The site on this HEPN domain-containing protein posed a problem of mixed chemistry. Its largely helical surface set hydrophobic side chains among glutamates and arginines, so a binder had to cover nonpolar patches while accommodating charges of both signs.

Target sequence: MRFSRVEAEYWFKQGVEDFRLAEKLLSDGRYNYSAFLTHQAAEKTLTTLIIEVLREIPPRIHNLLELGESLRKTGIDMAEVEDDLKYLNPHYLTSRYPDAANGIPTEVYSRRMAELCLQSAARVLAWAENLLEKK

Starting design, a minibinder of 74 residues: QSKIKKIARKLRKELVKITKKNPGIDVKDVVKVFRLMLAVRRSDDDEEARRLLRRAIRAFLRLIRKIRRRRRRQ

Folding the sequences together gives this model.
């Protein structure tokens, strides 16, 4: 895949690496850490689109819905991934902090939760790849 | 090359749709298709890209057959 901005390329490549590590962590039974990295993969993917497709400076935020709104406002159809972003969004904090998790994150996350996160992140990446190819 | 990109775009859209409708499917099958699609995109060689795309399509069709079997048992 060819990028017009090297910064966008770096963000996308790191998002893919976060996804790959999330997959390995899932297979190792490390569910809260896997979920965190699926959020990070989505965040970096949205960041890539803001830089490459919108040609804007990405906001320094971790909220996937706010990042997605930046894309929606320019006319990008977010319908395919809106629910995935909503599903992933809480895991930025919940996966790491006991007060956000209402418990010990390593204990409250299940295999099924991490599996759904990984599926959601895969959809976000696939959707973003199609947008990047069209430009 | 243009045909490879068109088929890859279609496959990615179908993967998004089918996984949303079937959250019970084995995540390993979904990730396998996705990883093959990443490999297609990263390939600079048309022959390699075509070979990888054929593998991705076969993996996707296997995923579809598993979904259809589960629906019939339900």
């Amino acid at each position: 895949m060819r990028f017009s901005r090297v910064e966008a390329e770096y963000w996308f490549k790191q998002g893919v690496e976060d996804f790959r590590l999330a997959e390995k962590l899932l297979s190792d039974g490390r569910y809260n850490y896997s979920a965190f990295l699926t959020h990070q993969a989505a965040e970096k993917t949205l960041t890539t689109l803001i830089i490459e497709v919108l040609r804007e400076i990405p906001p320094r935020i971790h909220n996937l819905l706010e990042l997605g709104e930046s894309l929606r406002k320019t006319g990008i159809d977010m319908a395919e991934v809106e629910d995935d972003l909503k599903y992933l969004n809480p895991h930025y904090l919940t996966s790491r902090y006991p007060d956000a998790a209402n418990g010990i994150p390593t204990e409250v996350y299940s295999r099924r939760m991490a599996e759904l996160c990984l599926q959601s992140a895969a959809r976000v990446l696939a959707w973003a790849e199609n947008l990047l190819e069209k430009k | 090359q243009s045909k490879i990109k068109k088929i890859a775009r279609k496959l990615r859209k179908e993967l998004v749709k089918i996984t949303k409708k079937n959250p019970g499917i084995d995540v390993k099958d979904v990730v396998k298709v996705f990883r093959l699609m990443l490999a297609v995109r990263r390939s600079d060689d048309d022959e390699e890209a075509r070979r990888l795309l054929r593998r991705a399509i076969r993996a996707f069709l296997r995923l579809i057959r598993k979904i259809r079997r589960r629906r019939r048992r339900q």

The binder met the target with its first two helices and the loop between them. Each candidate was made from the baseline, the best design up to that point, and compared with it. All structures and outcomes here reflect a model's prediction of the interface rather than laboratory measurement.

## Candidate 1: V16A

With V16A in its first helix, the binder was predicted to bind more weakly. Alanine still rested against target R123, as valine had, but probably covered less of it. Nearby, binder R12 lost its hydrogen bond to target N130 and traded a salt bridge with target E133 for one with E80.

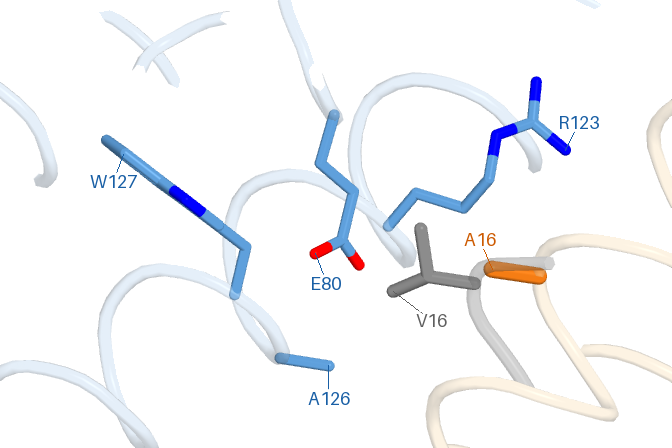
V16A near target E80, R123, A126 and W127, with the old side chain gray, the new one orange and target residues blue. These views use one predicted model apiece and draw its polar contacts as dashes; a bond that most other predictions lack is treated as absent in the text.

## Candidate 2: K13F and R41I

The pair K13F and R41I was predicted to bind far more weakly. Binder K13 had formed a salt bridge with target E80, while R41, in the second helix, had paired with target E129 and E133. Hydrophobic replacements could not form such bridges, but the model found no reliable placement, and neither substitution could be blamed alone.

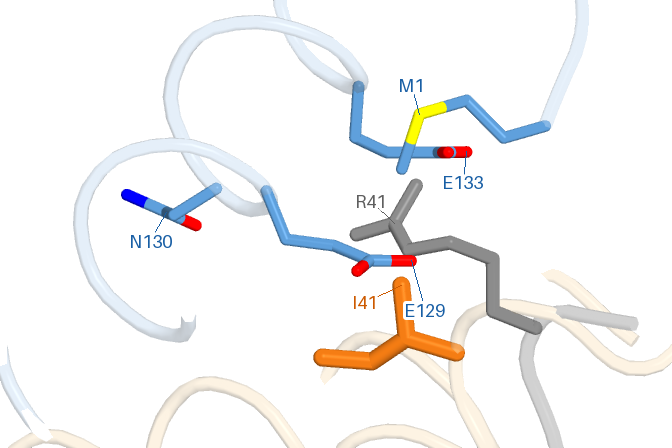
R41I with target M1, E129, N130 and E133.

## Candidate 3: R12K

R12K, in the first helix, led to weaker predicted binding. Arginine had lain against target A126 and E129, hydrogen-bonded to N130 and paired with E133. Lysine kept the charge, yet the binder's position became uncertain, suggesting that positive charge alone was not enough.

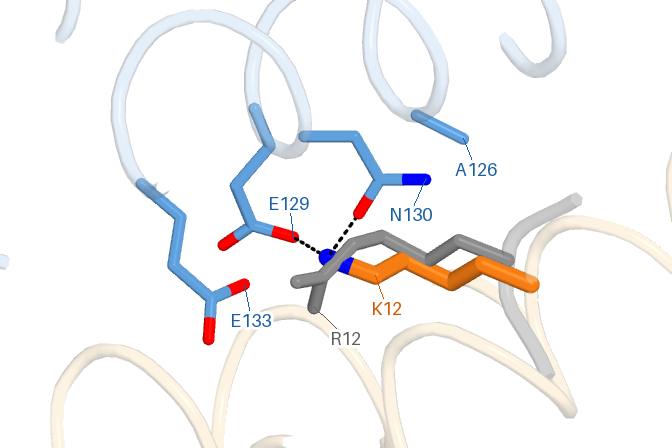
R12K beside target A126, E129, N130 and E133.

## Candidate 4: K20E and R41Q

Predicted binding fell sharply with K20E and R41Q. Binder K20, in the first helix, had leaned on target R123 and donated a hydrogen bond to the backbone of E80, which glutamate's carboxylate could not do. Glutamine lacked the charge that binder R41 had offered target E129 and E133. No dependable structure emerged to separate these effects.

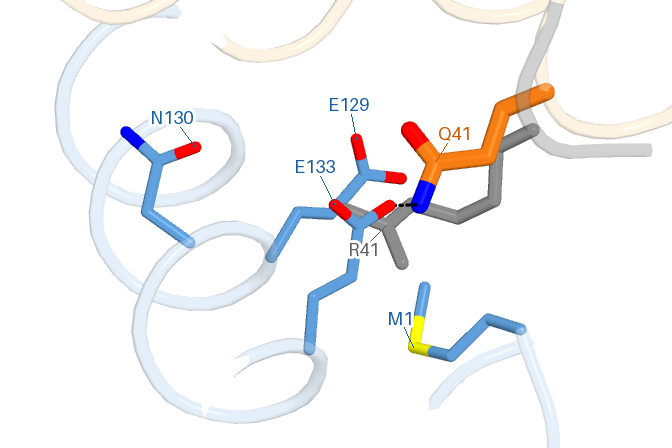
R41Q among target M1, E129, N130 and E133.

## Candidate 5: R9G and R35Q

A binder carrying R9G and R35Q was predicted to bind much more weakly. Its R9 had rested on target N130, and its R35 had linked the second helix to target E23 by a salt bridge. Glycine may have loosened the first helix, and glutamine gave up that charge pairing, but the new arrangement was unresolved.

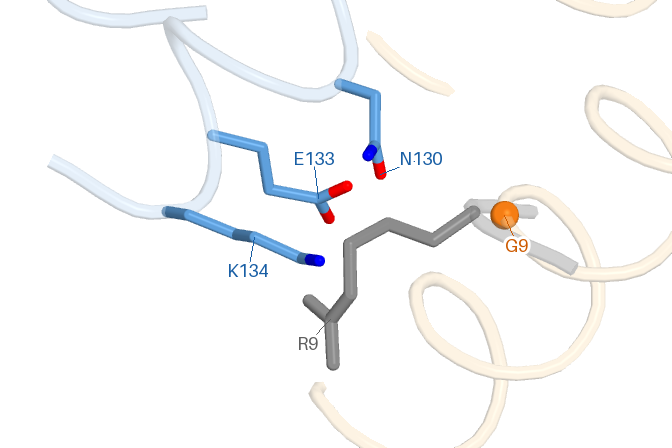
R9G near target N130, E133 and K134.

## Candidate 6: I25A

The loop substitution I25A was predicted to bind more tightly and entered the baseline. Both residues hydrogen-bonded to target Q119 through their backbone, an interaction that needs no large side chain. The unchanged contact did not explain the gain.

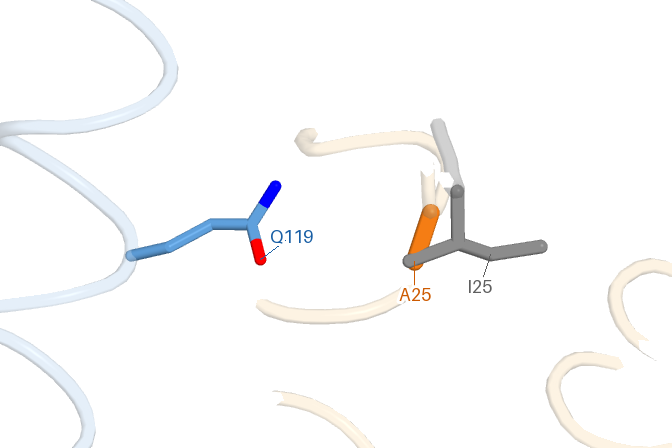
I25A beside target Q119.

## Candidate 7: R41Q

On its own, R41Q was predicted to bind far more weakly. In this baseline, arginine had touched target M1 and formed a salt bridge with E133, whereas glutamine made only a backbone hydrogen bond to M1. Whether the missing bridge caused the decline was unclear.

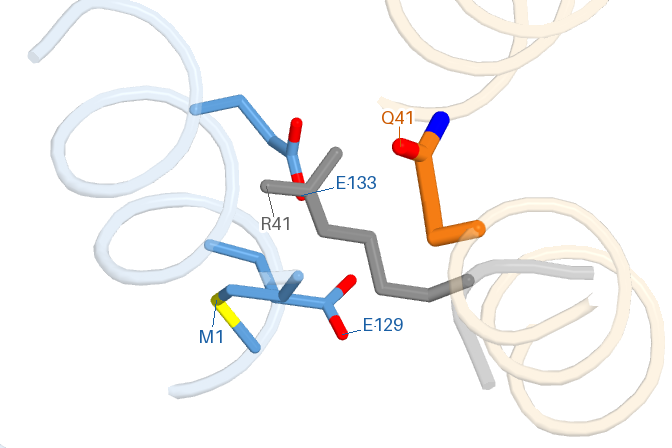
R41Q with target M1, E129 and E133.

## Candidate 8: R9Y and R12Q

Together, R9Y and R12Q weakened predicted binding. Tyrosine still lay against target N130, and glutamine hydrogen-bonded to N130 and the backbone of A126. However, the salt bridges from these positions to target E133 disappeared, and binder L38 left target V16. New polar contacts from binder R41 and R42 apparently did not compensate.

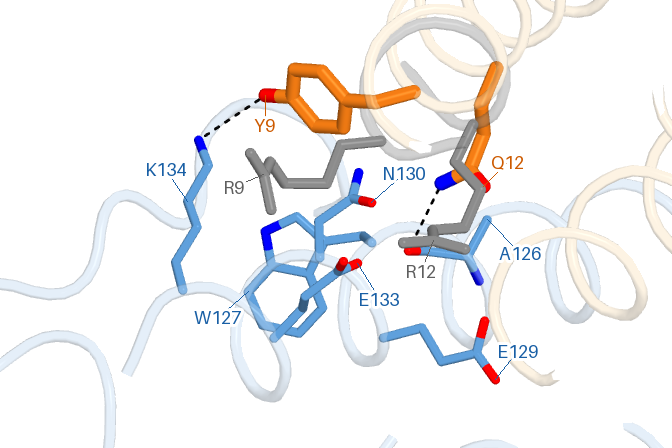
R9Y and R12Q near target A126, E129, N130 and E133.

## Candidate 9: T19W and P23F

Much weaker binding was predicted for T19W with P23F. Binder T19, late in the first helix, had hydrogen-bonded to target R123, and the loop backbone at P23 had bonded to target R112 and Q119. Large aromatic rings may have crowded this turn, although the model could not place the candidate with confidence.

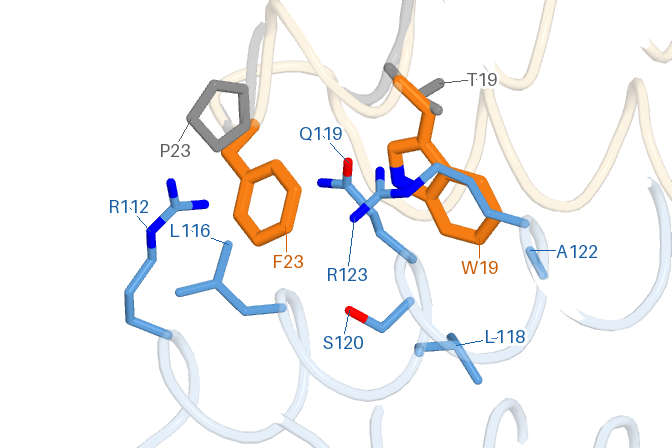
T19W and P23F laid onto the earlier design's pose, near target R112, Q119 and R123.

## Candidate 10: R12L and V16R

The combination of R12L and V16R was predicted to bind far more weakly. Leucine could not reproduce the polar contacts of binder R12 with target N130 and E133. The new arginine brought positive charge to where valine had touched target R123, so repulsion was plausible, though no trustworthy structure showed it.

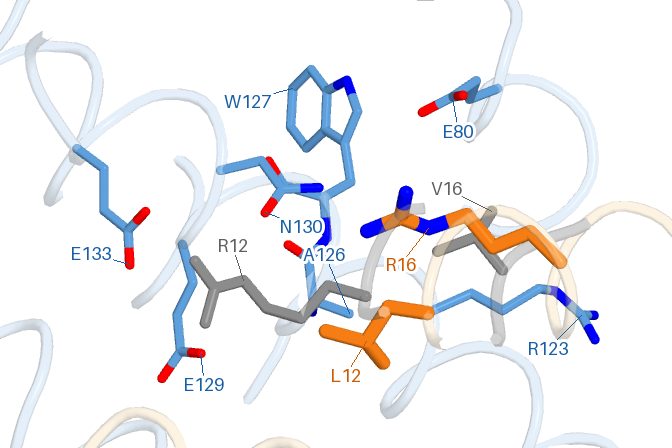
R12L and V16R with target E80, R123, N130 and E133.

## Candidate 11: R12E

The charge reversal R12E left predicted binding about the same and was not kept. Glutamate retained contact with target A126 and a hydrogen bond to N130, while losing the bridge to E133. Binder R41 gained a hydrogen bond to target N130, and binder R42 a bridge to target E129, which may have offset the loss.

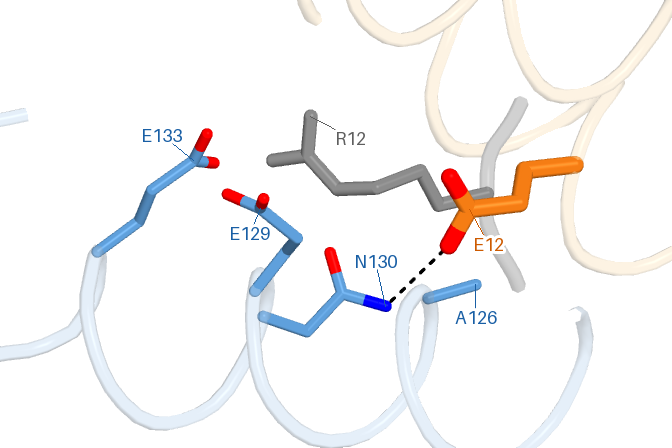
R12E beside target A126, E129, N130 and E133.

## Candidate 12: R12F

With R12F, the design was predicted to bind much more weakly. Its placement was uncertain, but phenylalanine's ring could not replace arginine's hydrogen bond to target N130. Given that glutamate had been tolerated, lost polarity or awkward bulk seemed a likelier cause than lost charge.

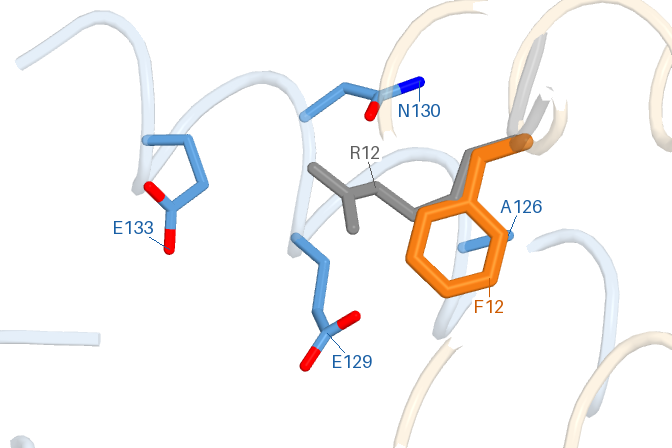
R12F among target A126, E129, N130 and E133.

## Candidate 13: P23Y and F34K

P23Y and F34K brought a large drop in predicted binding. Binder F34, in the second helix, had nestled against target F19, L125 and A126, a nonpolar patch ill suited to lysine's charge. Removing proline may also have relaxed the loop beside target R112 and Q119. The complex was too uncertain to confirm either idea.

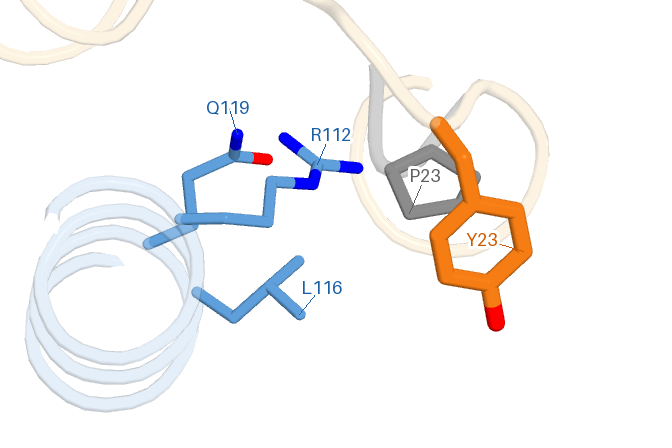
P23Y laid onto the earlier design's pose, near target R112, L116 and Q119.

## Candidate 14: R41L

R41L was predicted to bind far more tightly and became the baseline. Leucine only grazed target N130 and E133, giving up arginine's bridge to E133. Elsewhere, binder K5 paired with target E133, binder R9 gained a hydrogen bond to target N130, and binder R12 left its bonds with target N130 and E133 for E80. This rearrangement may have mattered more than leucine's own contacts. Removing the charge could not be the whole explanation, since glutamine had done that too.

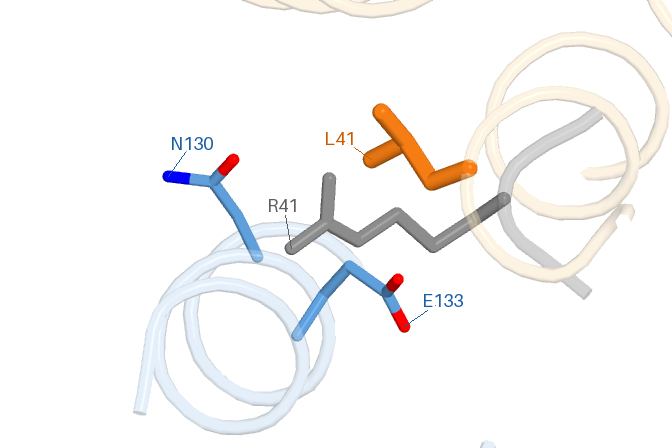
R41L near target N130 and E133, with the old binder laid onto the new pose.

## Candidate 15: Q1M

Predicted binding was essentially unchanged by Q1M, so the baseline stood. Neither residue at this end of the binder made lasting contact with the target.

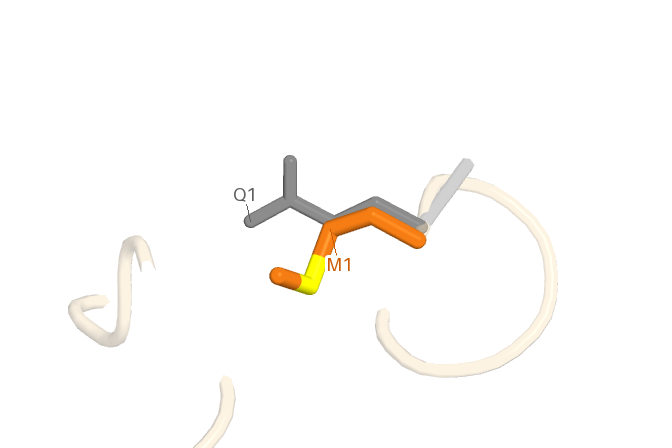
Q1M, with no target residue close enough to be drawn.

## Candidate 16: G24D and L41G

With G24D and L41G, the binder was predicted to bind more tightly, and both were carried forward. Where the loop glycine had merely brushed target R112, aspartate formed a salt bridge. Binder G41 exchanged leucine's slight contacts for a backbone hydrogen bond with target M1, and binder R12 switched its bridge from target E80 to E129. Either substitution could have supplied the gain.

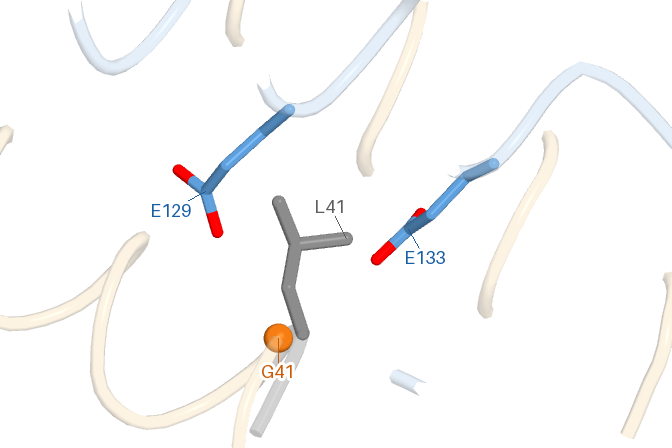
L41G near target E129 and E133, with the old binder laid onto the new pose.

## Candidate 17: R9K and V27T

Tighter binding was predicted for R9K with V27T, and both joined the baseline. Lysine kept arginine's contacts with target N130 and added a hydrogen bond to the backbone of E133. In the second helix, threonine rested on target E115 as the similarly shaped valine had, while also hydrogen-bonding to Q119. Their separate contributions remained unknown.

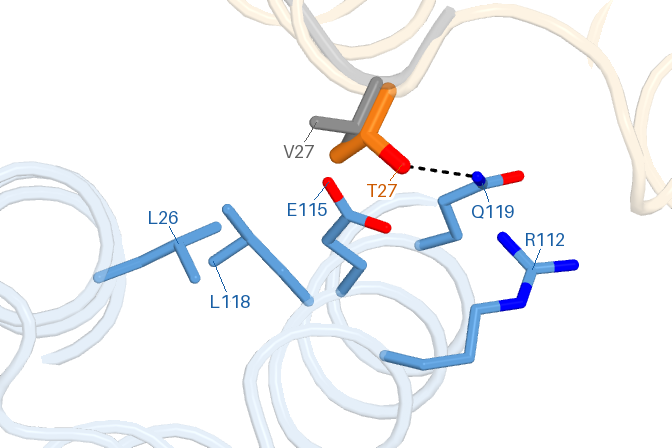
V27T with target L26, R112, E115, L118 and Q119.

## Candidate 18: L38R and G41L

The candidate with L38R and G41L was predicted to bind far more weakly. Binder L38, in the second helix, had covered target V16 and F19, but arginine left that nonpolar patch to pair with E129. Binder L41 lacked glycine's backbone bond to target M1, and binder K9 and R12 lost their hydrogen bonds to target N130.

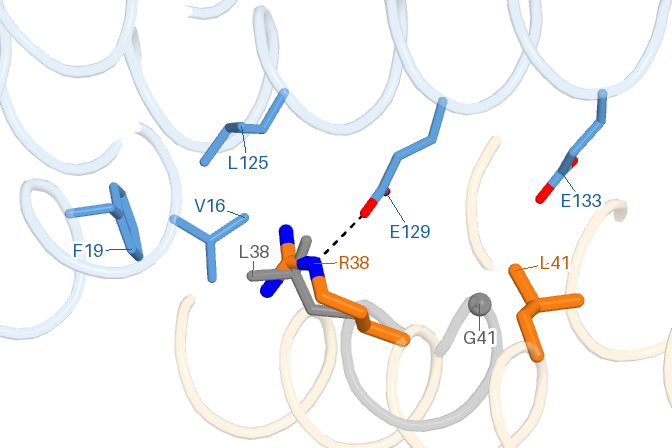
L38R and G41L near target V16, F19, L125, E129 and E133.

## Candidate 19: L38R

Alone, L38R was predicted to bind more weakly and was set aside. Arginine touched target V16 and E129 but lost leucine's contact with F19, while binder R12 lost its bridge to target E129. Poorer hydrophobic packing was a plausible cause. The milder decline suggested that G41L had added to the previous candidate's loss.

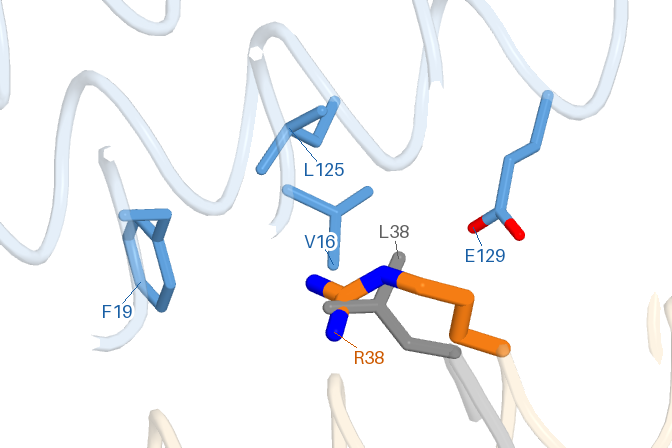
L38R beside target V16, F19, L125 and E129.

## The resulting design and its lessons

Candidate 17 was the best overall. It differed from the start by R9K, G24D, I25A, V27T and R41G, and was predicted to bind far more tightly than that design.

Final sequence: QSKIKKIAKKLRKELVKITKKNPDADTKDVVKVFRLMLAVGRSDDDEEARRLLRRAIRAFLRLIRKIRRRRRRQ

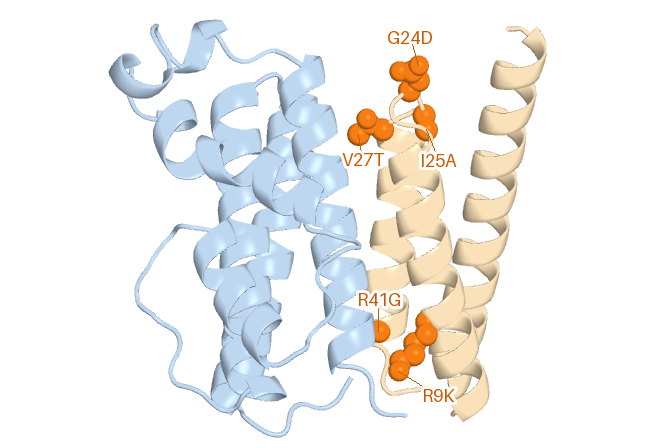
The whole final complex, with the target pale blue, the binder pale orange and side chains that differ from the start as orange spheres.

The predictions favored a hydrophobic face on the binder's second helix, with V31 against target F19 and L118, F34 against target A122 and A126, and L38 against target V16 and F19. In the first helix, valine at binder position 16 suited target R123 better than alanine did.

Around these contacts, the favored design matched charges, pairing binder K13, D24 and R35 with target E80, R112 and E23, respectively. Hydrogen bonds joined binder K9, T19, K20 and T27 to target E133, R123, E80 and Q119, in that order. None of these positions was varied alone, so their individual weight remained uncertain. Binder position 12, facing target N130, did best with arginine or glutamate. Alanine was preferred to isoleucine at binder position 25, and the improved designs accepted leucine or glycine at 41.

The predictions argued against arginine at binder position 38, lysine or phenylalanine at 12, and glutamine at 41. With less certainty, because the substitutions came in pairs, they also discouraged positive charge at 16 or 34 and bulky aromatic rings at 19 or 23.